An arginine on a β-strand of ribosome-binding factor A, from a Gammaproteobacteria bacterium, stands out in a site otherwise rich in acidic and hydrophobic side chains. The binder is a nanobody, numbered sequentially and not by an antibody scheme. All structures and binding changes here are computed, not measured.

Target: MSREYPRKLRVAAELQRVANELLAHDINDPRLAGVRISAVELSGDLSIARLYFNTLDPDDDPEPIETAFERASGFFRSRLGRAVQLRRVPELSFIQDLGPRRGFELTHLIDELVEDEQSAEDEDRAEEQ

Starting nanobody: QVQLVESGGGSVQAGGSLRLSCAASGRTSSIAYVAWFRQAPGKERENVAVIRWFSGTTYYAESVKGRFTISRDNAKNTVYLQMNSLKPEDTAVYYCAALTSTGADIRIASSYRYWGQGTQVTVSS

Predicted complex (target, then binder):
């Protein structure tokens, strides 16, 4: 964990940046219009990348968007693999992120958990999903 | 798209232990959280424990903290609830549920899109 931590953060940030460039410029599927990647999480062995997406309307049914991502997954993996120097391109999964609309509710829950533990450090506040 | 099947319920004397299992199948890659809820007769369904699928981070209701442990077997797409030091007030139908988004309130049943059929736990004094 600690030894790979800076690399995972760097790779995750690059994956997010490139994925959003692809969504803005190279993807024509109307189901993905207005969709943005809000965060990327990598597994410990870097075999899986979880891309969290949000939509213009968080009440939209996510299934058409999930289907569009599945159909485009090969394209995303190919382009993301060229953008990062990983030994193997991770498998991608796409998870809806409701955080922008529901941020108050989620932040409040996380604050309660942090208060209960009392030893939480500032660096952990970003882990609220 | 996600199917959940609970097992491991039964009857036990107070102070005893049970282990519940929740097997997930289907589009398990879309799972963000798995939770255990319970419903006692005449009461509303309440959250017991939650596990974040990707990281394994766990959350517990105060009434079960220290007695119950939620965990995941990565190889089997299975979530467990180890219930120790059981009390008669733990008697309920226990449900496994899956949430396929983040940013929703993970302790509220209406956030969860997929549910198992439930398994009865009875704790006698």
């Amino acid at each position: 964990m600690s030894r790979e931590y800076p690399r995972k953060l760097r790779v995750a940030a690059e994956l997010q940046r490139v994925a959003n460039e692809l969504l803005a410029h190279d993807i024509n599927d109307p189901r993905l219009a207005g969709v943005r990647i809000s965060a990327v999480e990598l597994s410990g062995d870097l075999s899986i990348a979880r891309l969290y997406f949000n939509t213009l309307d968080p009440d939209d049914d996510p299934e058409p968007i999930e289907t569009a991502f599945e159909r485009a997954s090969g394209f995303f993996r190919s382009r993301l693999g060229r953008a990062v120097q990983l030994r193997r391109v991770p498998e991608l999964s796409f998870i809806q992120d409701l955080g922008p609309r529901r941020g108050f509710e989620l932040t409040h829950l996380i604050d309660e958990l942090v208060e209960d533990e009392q030893s939480a450090e500032d660096e952990d506040r970003a882990e609220e999903q | 798209q996600v199917q959940l099947v609970e097992s491991g319920g039964g009857s036990v004397q107070a102070g005893g232990s049970l282990r519940l299992s929740c097997a997930a199948s289907g589009r398990t890659s879309s799972i963000a959280y798995v939770a255990w809820f319970r419903q006692a007769p005449g009461k509303e369904r309440e959250n017991v424990a939650v596990i974040r699928w990707f990281s394994g981070t766990t959350y517990y209701a105060e009434s079960v903290k220290g007695r119950f442990t939620i965990s995941r077997d990565n190889a089997k797409n299975t979530v467990y609830l180890q219930m120790n030091s059981l009390k008669p007030e733990d008697t309920a139908v226990y449900y496994c549920a899956a949430l396929t988004s983040t940013g929703a309130d993970i302790r509220i049943a209406s956030s969860y899109r997929y549910w198992g059929q439930g398994t009865q736990v009875t704790v006698s004094s």

That arginine, target R50, hydrogen-bonds with the backbone of I31 in the nanobody's CDR1. Binder R27, also in CDR1, forms salt bridges with E66 and E70 on a target helix, and framework Q1 hydrogen-bonds to nearby E63. In CDR2, R52 pairs with target E41 and hydrogen-bonds to target Y52, while F54 rests against target E41, L42, S43, I48 and R50. In CDR3, S101 lies against target Q96 and L98. Binder T102 makes backbone-to-backbone hydrogen bonds with both, bonds to target D97 and leans on target Y52.

Each mutant is built on the incumbent, the best design so far, and compared with it. Edits always name binder residues.

The calculation for I31→L with R52→L gives weaker binding, and no reliable pose. Leucine retains the backbone through which I31 meets target R50, but it cannot reproduce the bonds of R52 to target E41 and Y52, which makes that loss the likelier cause.

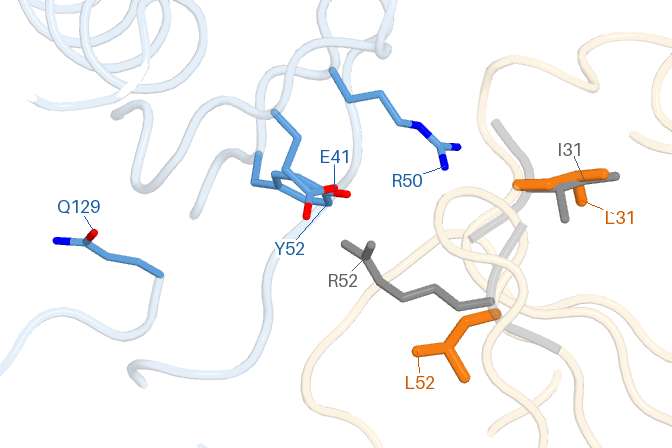
I31→L and R52→L near target E41, R50 and Y52, with old side chains gray, new ones orange and target residues blue. Only one of the repeated predictions is pictured each time, with dashes for its possible hydrogen bonds; the text goes by what most predictions agree on, which may be fewer bonds.

The predicted effect of F54→D with S101→N is strongly negative. The placement becomes uncertain, so the reason must be inferred: aspartate removes the ring that covers target L42 and I48 and may bring a negative charge near E41. The share of N101, by target Q96 and L98, is unknown.

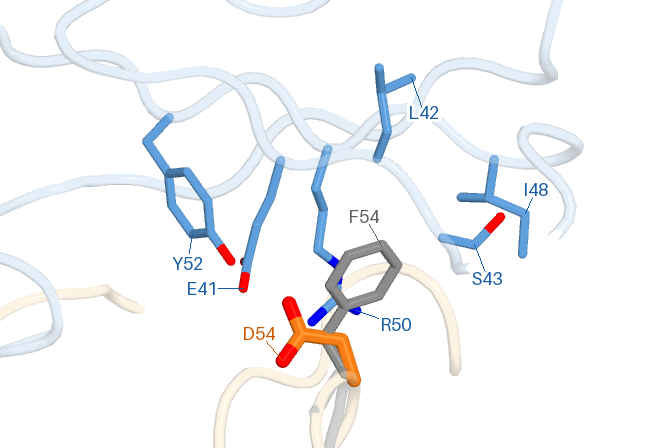
F54→D, overlaid on the incumbent's pose, with target E41, L42, S43, I48 and R50.

The mutant carrying F54→Y and R107→F underperforms the incumbent in the model, with no dependable pose. R107, in CDR3, has no lasting target contact to lose. Tyrosine keeps the ring at 54, but its hydroxyl may be hard to accommodate against target L42 and I48.

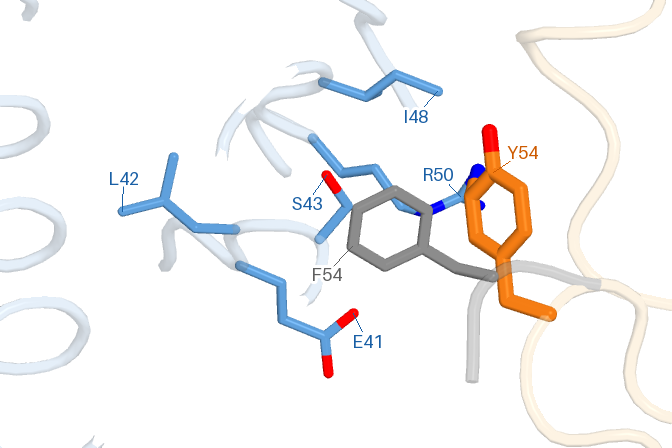
F54→Y beside target E41, L42, S43, I48 and R50.

Incorporating F54→K and G103→M is expected to reduce affinity sharply. The model cannot place this mutant with confidence. Lysine might complement target E41, but it lacks the flat face of phenylalanine, and methionine adds bulk where CDR3 skims target D97, L98 and G99.

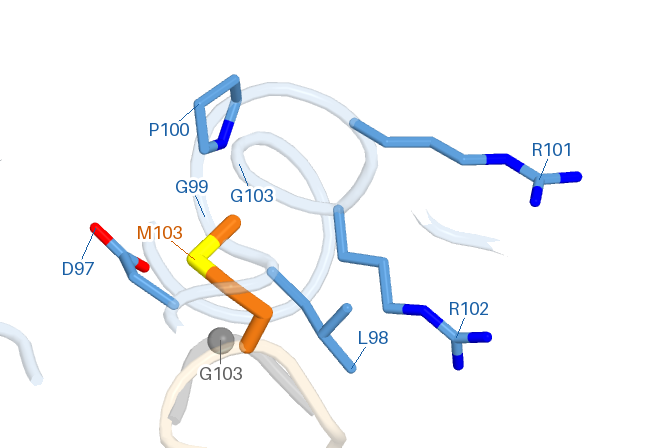
G103→M, overlaid on the incumbent's pose, with target residues D97 through G103.

Computed binding for S29→D with G103→S is far weaker, and the pose is unresolved. S29, in CDR1, only grazes target R50, S93 and I95, so these contacts explain little. Glycine permits backbone angles that serine disfavors, which could matter directly beside the hydrogen bonds of binder T102.

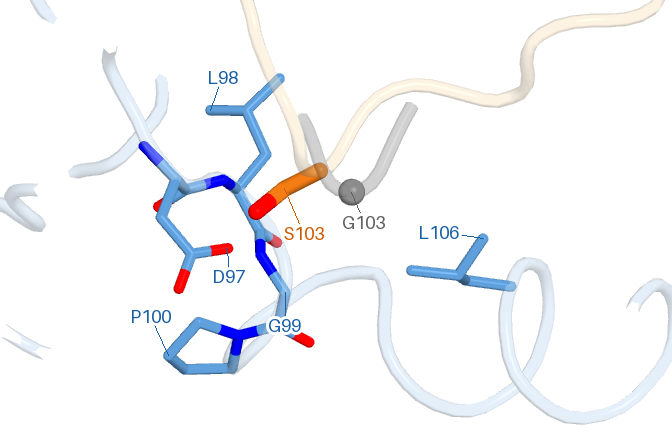
G103→S, overlaid on the incumbent's pose, near target D97, L98 and G99.

The modelled effect of Y33→F with R52→S is negative. No trustworthy pose emerges. Y33, in CDR1, makes no steady contact, whereas serine at 52 has neither the charge nor the reach with which arginine engages target E41 and Y52.

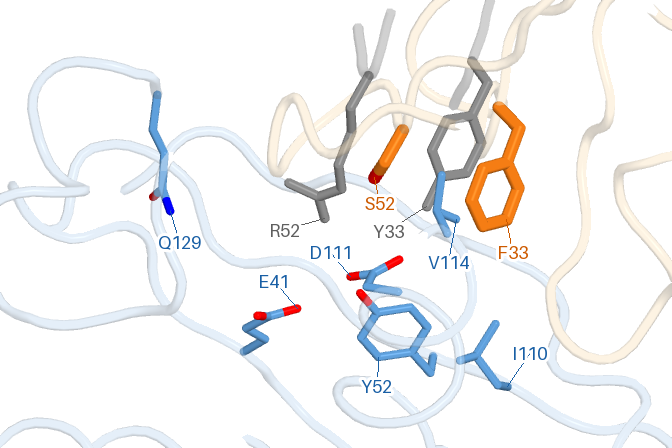
Y33→F and R52→S, shown with target E41 and Y52.

The mutant with S30→L and S101→R is predicted to outperform the incumbent. S30, in CDR1, merely brushes target I95, but L30 packs against target E66, presumably along its methylene groups. R101 keeps the serine's partners, target Q96 and L98, while binder R27 loses its salt bridge to E66. The new packing may outweigh that loss, and both edits are carried forward.

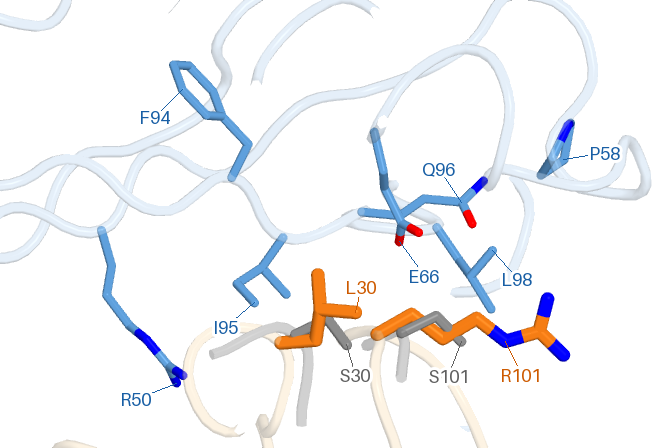
S30→L and S101→R with target E66, I95, Q96 and L98.

Introducing R52→T and R107→S is expected to lower affinity greatly, and it leaves the docking in doubt. R107 again has no steady partner. Threonine, like leucine and serine, cannot form the salt bridge with target E41.

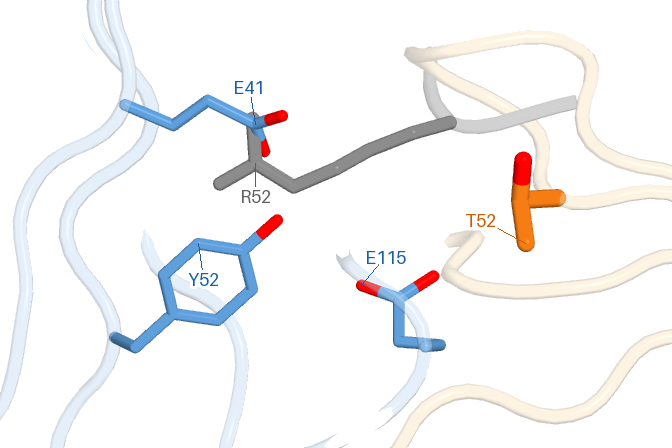
R52→T near target E41 and Y52.

For G103→V with R107→P, the computation gives much weaker binding and no settled pose. G103 lies lightly against target D97 and L98. Branched valine and cyclic proline both restrict the backbone, so either could distort CDR3.

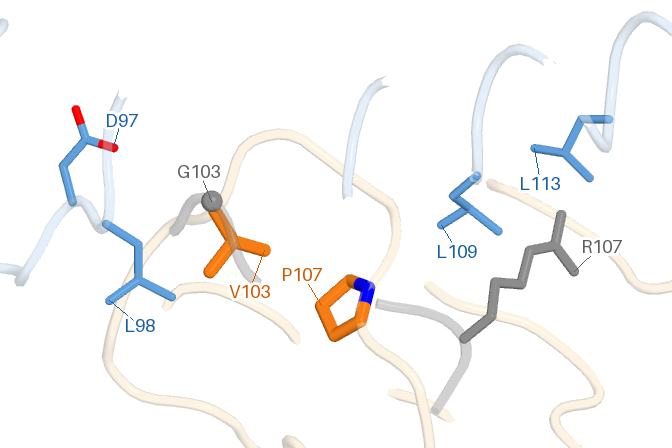
G103→V and R107→P, overlaid on the incumbent's pose, with target D97, L98, L109 and L113.

The effect of R101→S with A104→Q is predicted to be positive. The restored serine still lies against target Q96 and L98, suggesting that this contact needs no long side chain. One CDR3 position beyond the glycine, A104 only skirts target L98, while the longer Q104 packs against it. The pose also shifts, so credit is hard to assign. This mutant becomes the incumbent, with L30 retained.

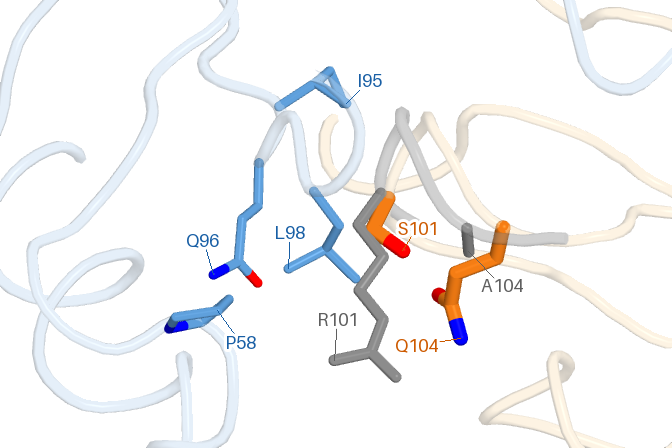
R101→S and A104→Q beside target I95, Q96 and L98.

In the prediction, T57→H with G103→N falls far below the incumbent and has no secure placement. T57, in CDR2, holds no steady contact, and G103 is only just in touch with target L98 and G99. Every replacement of this glycine has accompanied a large decline, hinting at a need for compactness or flexibility, though none is tested alone.

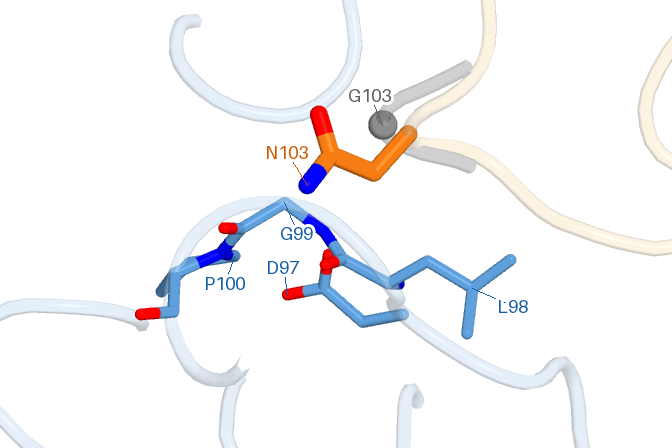
G103→N, overlaid on the incumbent's pose, near target D97, L98 and G99.

Adding S29→D and R113→N is expected to cut affinity severely, with the pose left undetermined. In the present incumbent, the S29 backbone hydrogen-bonds to target R50, and R113 in CDR3 forms a salt bridge with target E66. Asparagine forfeits that bridge, and aspartate may be repelled by target E70.

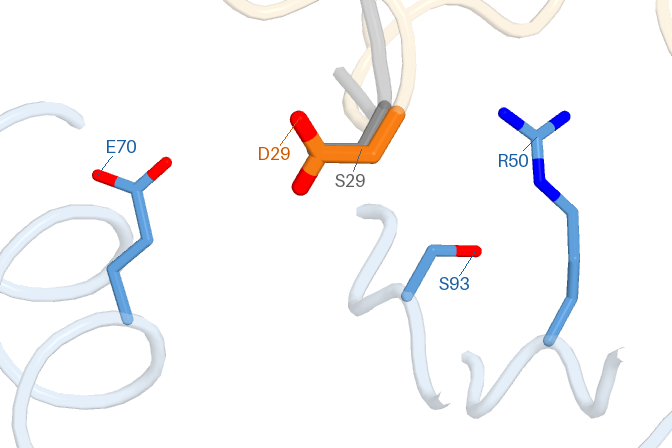
S29→D, overlaid on the incumbent's pose, with target R50, E70 and S93.

The result computed for A32→G with R107→V is much weaker binding, without a credible pose. A32, in CDR1, has only glancing contact with target R50 and I95, and R107 has none that persists. The contacts do not explain the decline, although glycine could loosen CDR1.

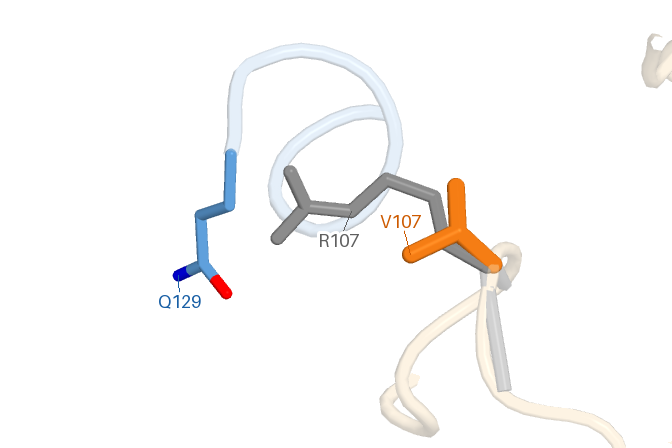
R107→V, shown with target Q129.

The predicted effect of R52→F with R107→E is negative. The nanobody shifts, and position 52 trades its salt bridge with target E41 for packing on target H108, while E107 finds no steady partner. Binder Y33 now packs on and hydrogen-bonds to target E105, and the S29 backbone switches from target R50 to S93. These new contacts apparently fail to repay the lost ones.

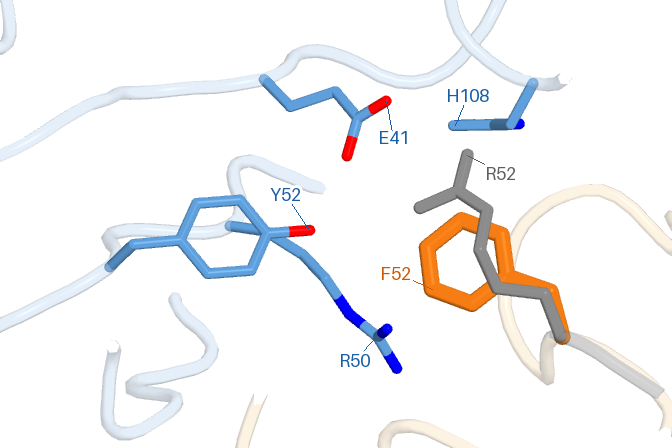
R52→F, with the incumbent overlaid on the mutant's pose, among target E41, R50, Y52 and H108.

The mutant bearing S29→W and S111→N far outperforms the incumbent in the model. W29 preserves the backbone bond to target R50 and both packs against and hydrogen-bonds to target E70, as suits a broad ring with an NH donor. The pose shifts, and binder R113 gains a salt bridge to target E63. Position 111, in CDR3, has no steady contact before or after, so tryptophan is the likelier contributor. Both edits are kept.

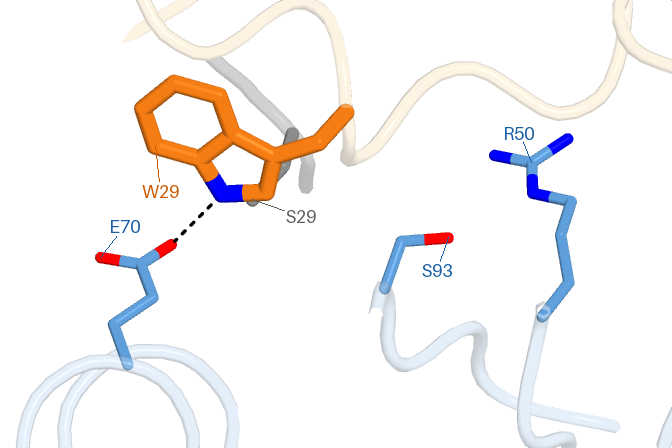
S29→W with target R50, E70 and S93.

This is the best design overall, carrying S29→W, S30→L, A104→Q and S111→N. Its interface is modelled with confidence, and its predicted binding is far better than that of the starting nanobody.

Final nanobody: QVQLVESGGGSVQAGGSLRLSCAASGRTWLIAYVAWFRQAPGKERENVAVIRWFSGTTYYAESVKGRFTISRDNAKNTVYLQMNSLKPEDTAVYYCAALTSTGQDIRIASNYRYWGQGTQVTVSS

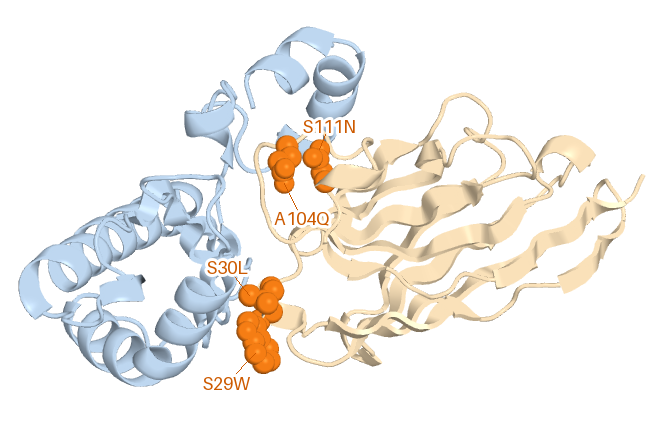
The final complex, with the target pale blue, the binder pale orange and side chains that differ from the start as orange spheres.

The predictions favor a binder that meets the target's acidic helix with both charge and bulk: R27 bridging to target E63 and E70, R113 to E63 and E66, and W29 and L30 packing on E70 and E66 respectively. On the strands, they favor backbone bonds from binder positions 29 and 31 to target R50, arginine at 52 for target E41 and Y52, and phenylalanine at 54 over target L42 and I48. Along target Q96 to L98, serine suffices at 101, T102 supplies the hydrogen bonds, and glutamine at 104 adds packing.

They disfavor mutants that replace binder R52, F54 or G103, or put aspartate at 29. Mutants replacing R107 also fare worse, despite its lack of steady contacts. Because every edit comes paired with another, these preferences remain inferences.